Reading a minibinder's interface with a rose enzyme

The binder covers a largely nonpolar surface, made of a helix, neighboring strands and their loops, on ADP-ribosyl cyclase/cyclic ADP-ribose hydrolase from Rosa. All structures and binding effects here are inferred by computation, not observed.

Target sequence, possibly a single domain: MNPPTPPPASRRNYNVFLSFSGEDTPESFIEHLCRALDQKGISTFRGDQLEPGEPTRPSVFKAIEESRCAIVILSSSYANSTRCLDELAKAAECVRMPEGIFPVFYNVDDADVRNLRGYFGEAFSQLEQRFEADTEKIGKWRSLLKRLGNVNGWYPLKSR

Starting binder, 73 residues: NDDREFRELIREFIEIVTEIDKLLEEFERRERRGDDDDEEFRKEIEKILEKWEDKFVDAPIMFIDRRDIIRRR

Folding the sequences together gives this model.
Amino acid sequence: MNPPTPPPASRRNYNVFLSFSGEDTPESFIEHLCRALDQKGISTFRGDQLEPGEPTRPSVFKAIEESRCAIVILSSSYANSTRCLDELAKAAECVRMPEGIFPVFYNVDDADVRNLRGYFGEAFSQLEQRFEADTEKIGKWRSLLKRLGNVNGWYPLKSR
Amino acid sequence: NDDREFRELIREFIEIVTEIDKLLEEFERRERRGDDDDEEFRKEIEKILEKWEDKFVDAPIMFIDRRDIIRRR
Repeated sequence: MNPPTPPPASRRNYNVFLSFSGEDTPESFIEHLCRALDQKGISTFRGDQLEPGEPTRPSVFKAIEESRCAIVILSSSYANSTRCLDELAKAAECVRMPEGIFPVFYNVDDADVRNLRGYFGEAFSQLEQRFEADTEKIGKWRSLLKRLGNVNGWYPLKSR
Repeated sequence: NDDREFRELIREFIEIVTEIDKLLEEFERRERRGDDDDEEFRKEIEKILEKWEDKFVDAPIMFIDRRDIIRRR
């Protein structure tokens, strides 16, 4: 089943949805990426972007529906965030996978993402313990991470 | 207004920001070791920064302090 075709760029507020955990991804990388895109007129919705009086989670999912693609910054904290994993699942419904989802492996190995190993896997295990009763949702997230870990992506490695 | 062309542009931006991030991490690592005076490394940094300045107008302003440090060295 094909995801919905994104709206034309002239009618969209957002071309790129940026999904990341703020706990372990450097704000400088996120800001530099957003500024580079903005310089070309490519509007970006940050998944952590909420203003007082603005809608909350439904507004984020609407932004994903209105985005042409998603950049996903995969980190250990991402694996432990139900917000982030829900954003990933929504993006997988709305854009073509793998072509419309751009994985950035931040301090994680793609093999650890697809196999749930290392610090990434430990972080996901902690989330599994919190979500133990919802095995269907856990299974969906696990399947998506396995698929995403097989997509060619980027490694902005940060030294120790 | 081709979706393929748009996606290639997004890949290009991610690549550039990724390359800058790696470069700055390596510079900081060398600075901690006292190896930041390596002329060949500084020349490599300048080539990469010049490549991106010409390609993307108003290279990320957030790099100005780091870029100044790199270029002085």

The binder's first helix supplies most contacts. Each variant is compared with the baseline, the best design so far. Mutations are always in the binder, and the residues they contact are the target's.

1. Is a variant with isoleucine 10 to valine, valine 17 to methionine and phenylalanine 63 to glutamine predicted to match the baseline? No, it fares far worse. Ile10 rests on the target's Ile42, Cys69, Ile71 and Phe102, Val17 on Phe29, His32 and Leu33, and Phe63 on His32. With all three changed, no reliable pose emerges, and the blame cannot be divided.

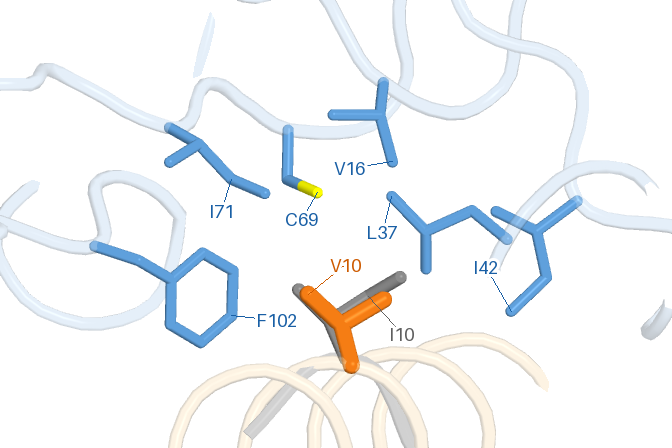
Isoleucine 10 to valine near Ile42, Ile71 and Phe102, with the old side chain gray, the new orange and target residues blue. Here and below, any dashes link polar atoms that lie close in one sampled model; only those that persist from model to model count as bonds in the text.

2. Does arginine 7 to phenylalanine improve predicted affinity? Yes, and this becomes the baseline. Arg7 lies against the target's Glu99 and Phe102; Phe7 keeps both and adds Cys69 and Gly100. An aromatic ring probably fills this partly nonpolar site better than a flexible, charged chain.

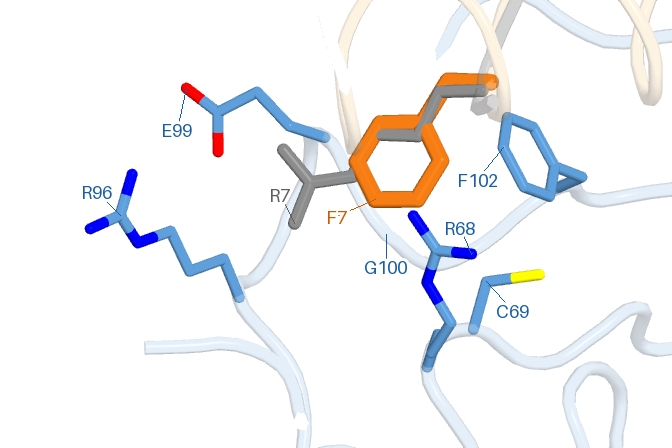
Arginine 7 to phenylalanine, with the target's Cys69, Glu99, Gly100 and Phe102.

3. With aspartate 3 to glutamate and glutamate 25 to aspartate, should binding hold, rise or fall? It is predicted to hold, so the baseline stays. Position 3 trades a salt bridge to the target's Arg68 for one to Arg96, plausibly an even exchange. Either acid at 25 only grazes Leu157.

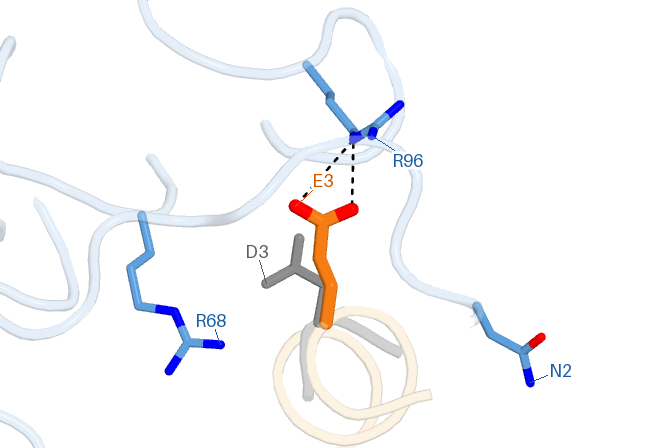
Aspartate 3 to glutamate, with the target's Arg68 and Arg96.

4. Would lysine 22 to arginine favor binding, true or false? False; predicted binding is about unchanged, and the baseline stands. Lys22 rests on the target's Pro156 and Lys158, while Arg22 keeps the charge and only brushes these and Ser159.

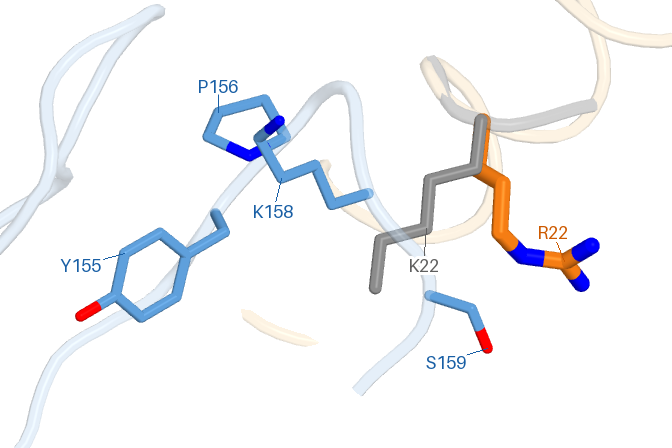
Lysine 22 to arginine, with the target's Pro156, Lys158 and Ser159.

5. Do aspartate 2 to serine, threonine 18 to serine and aspartate 21 to histidine leave binding about equal? No, it is predicted to improve, and all three enter the baseline. The serines keep their predecessors' contacts. Asp21 meets only the target's Phe29, whereas His21 also reaches Pro156 and hydrogen bonds to Tyr106. A polar ring seems suited to these aromatic neighbors, though its contribution is not isolated.

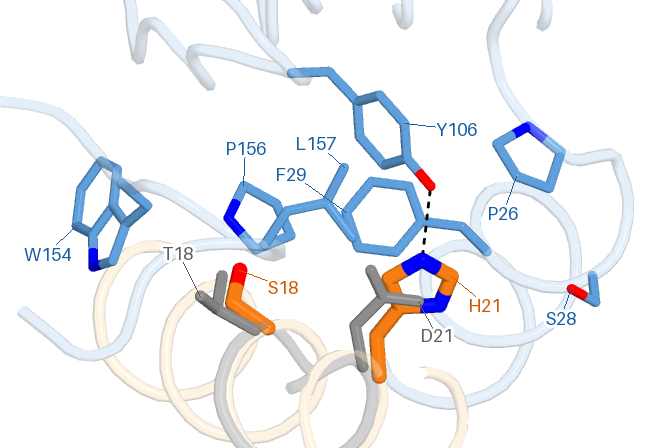
Aspartate 21 to histidine and threonine 18 to serine, with the target's Phe29, Tyr106 and Pro156.

6. Do aspartate 3 to tyrosine, arginine 11 to leucine and glutamate 25 to arginine raise affinity? No, the prediction is far poorer. Asp3 pairs with the target's Arg68, Arg11 lies along Phe102 and Trp154, and Glu25 meets Leu157. The variant has no dependable pose; losing the salt bridge or arginine's long reach may contribute.

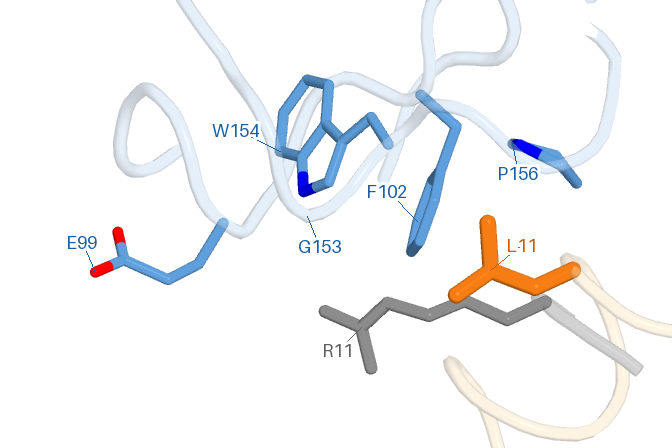
Arginine 11 to leucine, with the target's Phe102 and Trp154.

7. What is expected of binding after phenylalanine 6 to histidine and phenylalanine 7 to tyrosine? A large predicted loss. Phe6 covers the target's Ile42, Arg68 and Cys69, next to Phe7 on Cys69 and Phe102. Both replacements add polarity to a greasy patch, perhaps explaining why no convincing pose remains.

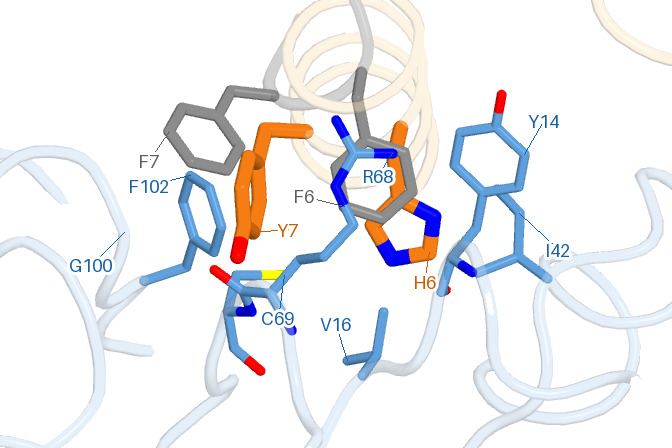
Phenylalanine 6 to histidine and phenylalanine 7 to tyrosine, laid onto the earlier pose near the target's Ile42, Cys69 and Phe102.

8. Is it true that phenylalanine 7 to tyrosine, isoleucine 10 to phenylalanine and lysine 55 to arginine would favor binding? No, they strongly disfavor it in the prediction. The placement becomes uncertain, including that of residue 55, whose backbone had hydrogen bonded to the target's Gln39. A ring may crowd Ile10's site among Ile42, Ile71 and Phe102, but Tyr7 is also suspect.

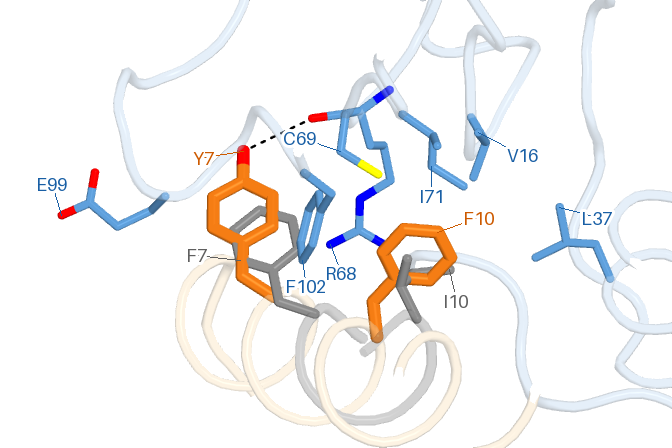
Isoleucine 10 to phenylalanine and phenylalanine 7 to tyrosine, with the target's Cys69, Ile71 and Phe102.

9. Does a variant with serine 2 to glutamine, phenylalanine 6 to tryptophan and isoleucine 10 to aspartate bind like the baseline? No, it is predicted to bind worse. The pose changes: Trp6 leaves the target's Ile42 region to skim Phe29, Leu157 and Lys158, while Gln2 and Asp10 find no lasting partner. Burying a charge in Ile10's nonpolar site would probably be costly.

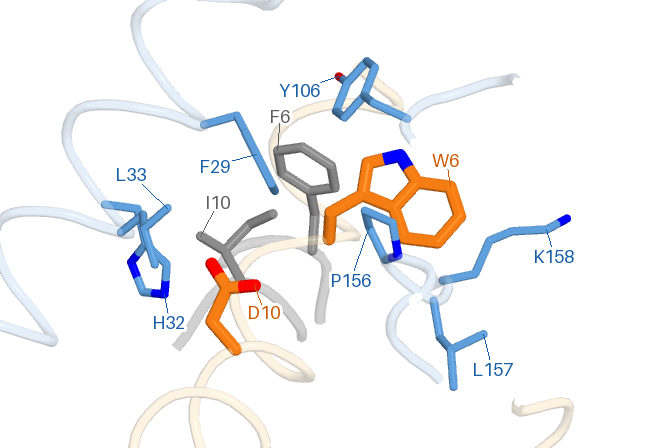
Phenylalanine 6 to tryptophan and isoleucine 10 to aspartate, with the old binder laid onto the new pose near the target's Phe29, Leu157 and Lys158.

10. Do phenylalanine 6 to methionine, serine 18 to alanine and aspartate 58 to glutamate improve affinity? No, predicted affinity falls. Met6 gains the target's Asn15 but loses Cys69, and Ala18 still meets Pro156. Glu58 gives up Asp58's salt bridge to Arg35 and backbone hydrogen bond to Gln39. Either site's losses could matter.

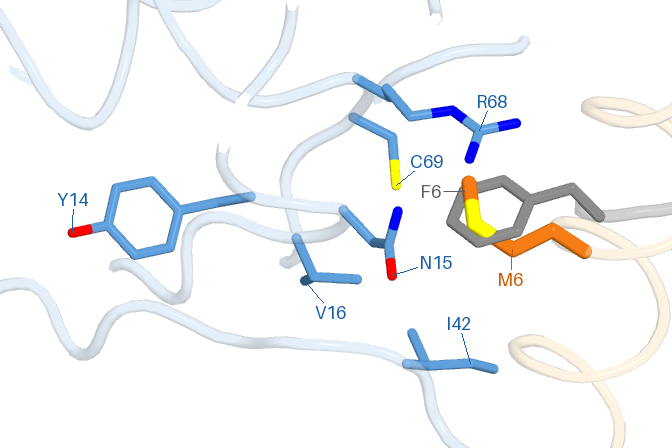
Phenylalanine 6 to methionine, with the target's Asn15, Ile42, Arg68 and Cys69.

11. Should leucine 9 to alanine, valine 17 to aspartate and methionine 62 to phenylalanine keep, gain or lose binding? They are predicted to lose a great deal. Ala9 no longer reaches the target's Ile42, and Asp17 loses His32 while placing a charge against Phe29 and Leu33. These likely outweigh Phe62 adding Arg35 to its His32 contact.

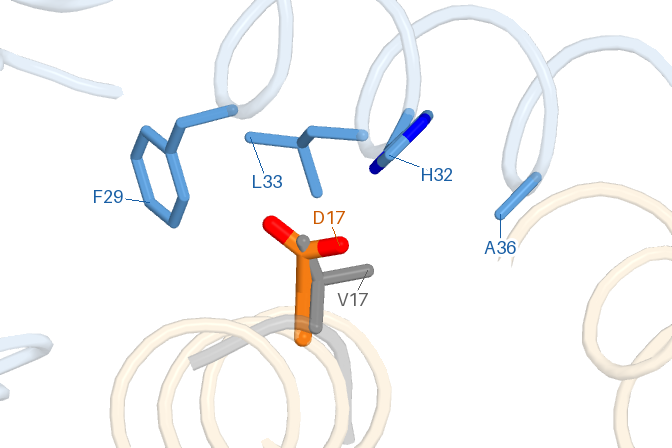
Valine 17 to aspartate, with the target's Phe29, His32 and Leu33.

12. On the present baseline, would lysine 22 to arginine favor binding, true or false? False; the prediction is about level, so lysine stays. Lys22 hydrogen bonds to the backbone of the target's Lys158. Arg22 instead lies on Lys158 and Ser159 and bonds backbone to backbone with Pro156, apparently a fair trade.

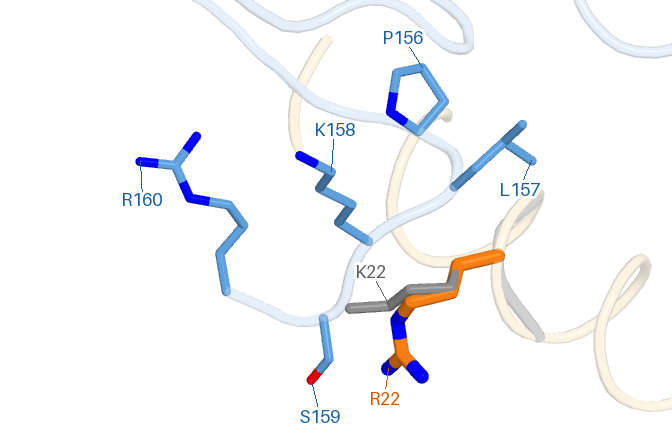
Lysine 22 to arginine, with the target's Pro156, Lys158 and Ser159.

13. Do lysine 22 to arginine and proline 60 to histidine together leave binding about equal? No, it is predicted to improve, giving a new baseline. Arg22 rests on the target's Lys158 and Ser159, and neither residue at 60 makes steady contact. However, the binder's Arg66 now reaches Ser28 and His32. Since Arg22 alone is neutral, His60 or the pairing seems responsible, perhaps because removing proline lets the third helix settle differently.

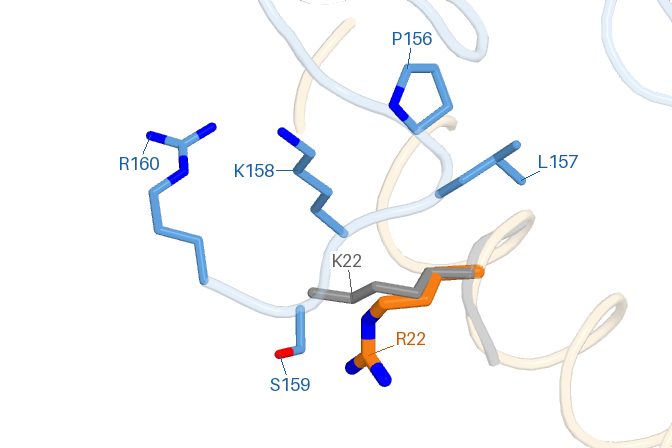
Lysine 22 to arginine, with the target's Lys158 and Ser159.

14. Does isoleucine 14 to leucine give better affinity? No, predicted affinity is poorer. Leu14 keeps the target's Ile71, Phe102 and Trp154 and even adds Leu33. The contacts do not explain the decline; isoleucine's branching may simply fit better.

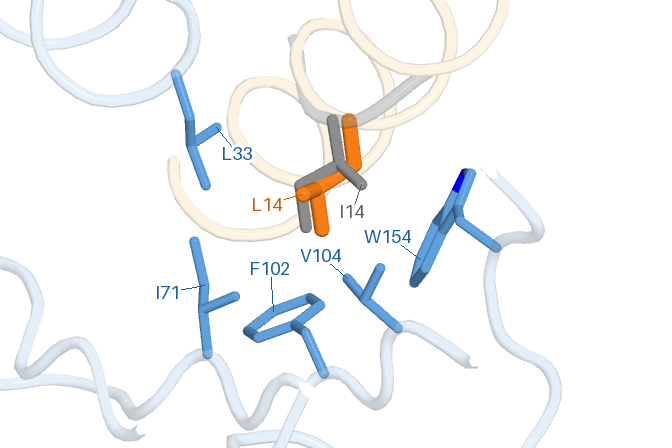
Isoleucine 14 to leucine, with the target's Leu33, Ile71, Phe102 and Trp154.

15. How should binding respond to isoleucine 10 to leucine, glutamate 15 to tyrosine and arginine 22 to serine? It is predicted to fall sharply. Leu10 swaps the target's Ile42 for Val16, Tyr15 stays on Trp154, and Ser22 trades packing for hydrogen bonds to the backbone of Pro156 and Lys158. The binder's Phe13 loses Ala36 and its Arg66 disengages, suggesting a wider disturbance.

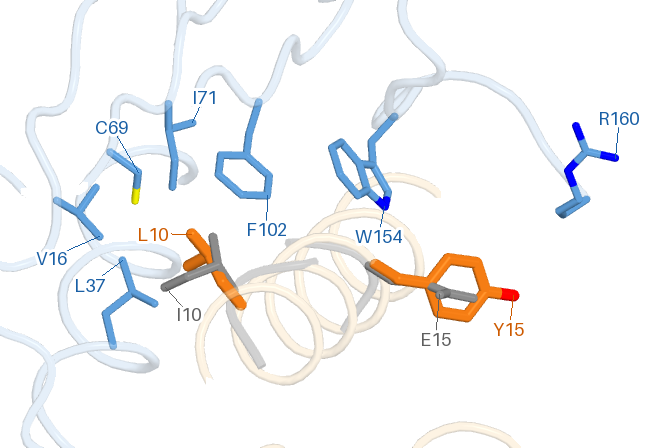
Isoleucine 10 to leucine and glutamate 15 to tyrosine, with the target's Val16, Ile71, Phe102 and Trp154.

16. Is it true that phenylalanine 56 to leucine and methionine 62 to isoleucine would favor binding? No, they are predicted to disfavor it. Leu56 scarcely reaches the target's Ala36, Ile62 lets go of His32 and Arg35, and the binder's Arg66 disengages. The shorter side chains probably cannot span the gap.

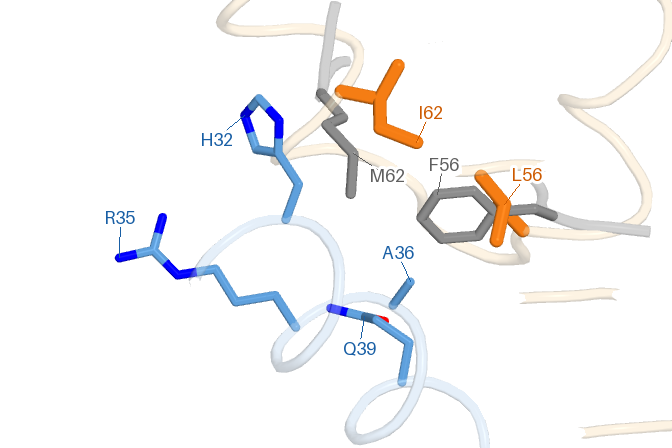
Phenylalanine 56 to leucine and methionine 62 to isoleucine, with the target's His32, Arg35 and Ala36.

17. Does valine 17 to histidine leave binding about equal? No, predicted binding is worse. His17 keeps the target's Phe29, His32 and Leu33 and adds a hydrogen bond to Phe29's backbone, but the binder's Arg66 loses Ser28 and His32. As with methionine and aspartate, the result suggests a site suited to something compact and nonpolar.

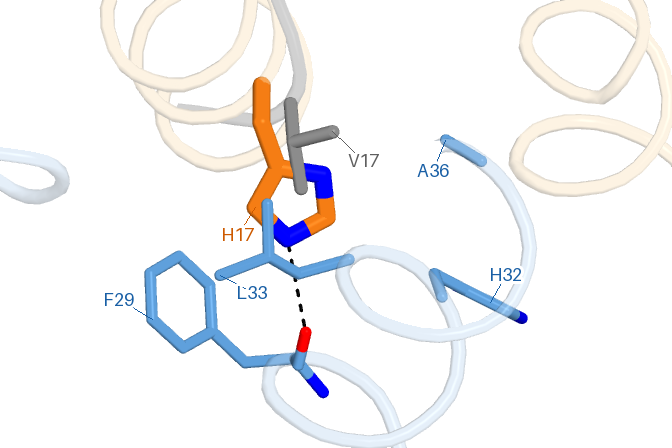
Valine 17 to histidine, with the target's Phe29, His32 and Leu33.

18. Do serine 18 to tyrosine, aspartate 58 to arginine and methionine 62 to asparagine improve affinity? No, the prediction is far poorer. Ser18 meets the target's Pro156, Asp58 hydrogen bonds to Gln39, and Met62 lies on His32 and Arg35. The variant has no trustworthy pose; crowding at 18 or repulsion between Arg58 and the target's Arg35 might contribute.

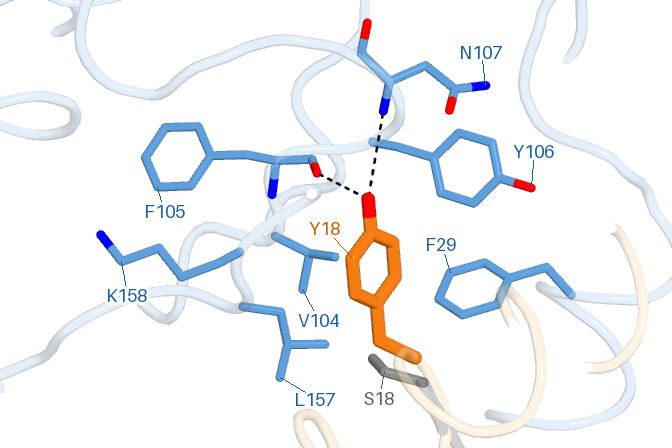
Serine 18 to tyrosine, with the target's Phe29, Tyr106 and Leu157.

The best design is variant 13, carrying Ser2, Phe7, Ser18, His21, Arg22 and His60. It has a confidently modelled interface and is predicted to bind far better than the start.

Final binder: NSDREFFELIREFIEIVSEIHRLLEEFERRERRGDDDDEEFRKEIEKILEKWEDKFVDAHIMFIDRRDIIRRR

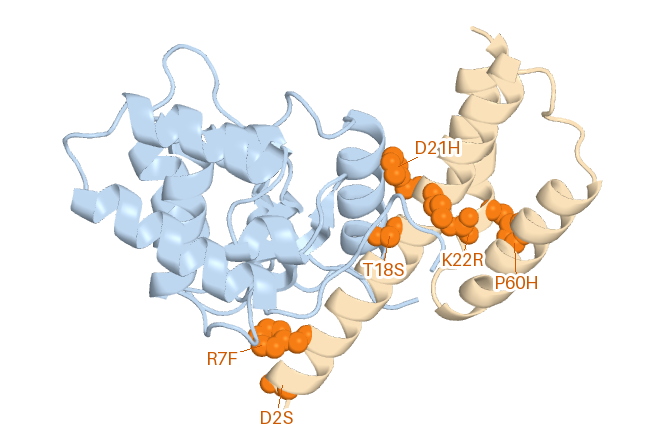
The final complex, with the target pale blue, the binder pale orange and side chains that differ from the start as orange spheres.

For this target, the predictions favor a helix with a closely fitted nonpolar face. Binder positions 6 and 7 suit phenylalanine, near the target's Cys69. Positions 10 and 14 suit isoleucine, against Ile71 and Phe102, and 17 suits valine, against Phe29 and Leu33. Leu9 and Phe13 extend this face, and Arg11 lies along Trp154.

Around it, the predictions favor an acid at 3, a small residue at 18, histidine at 21 beside the target's Tyr106, and lysine or arginine at 22. The binder's Phe56, Asp58, Met62 and Arg66 hold the target's helix, apparently helped by replacing Pro60. They argue against charge or extra bulk at 10 and 17, polar rings at 6 and 7, and shorter side chains at 56 and 62. Only the preferences at 7, 14, 17 and 22 have support from single mutations, so the others are more tentative.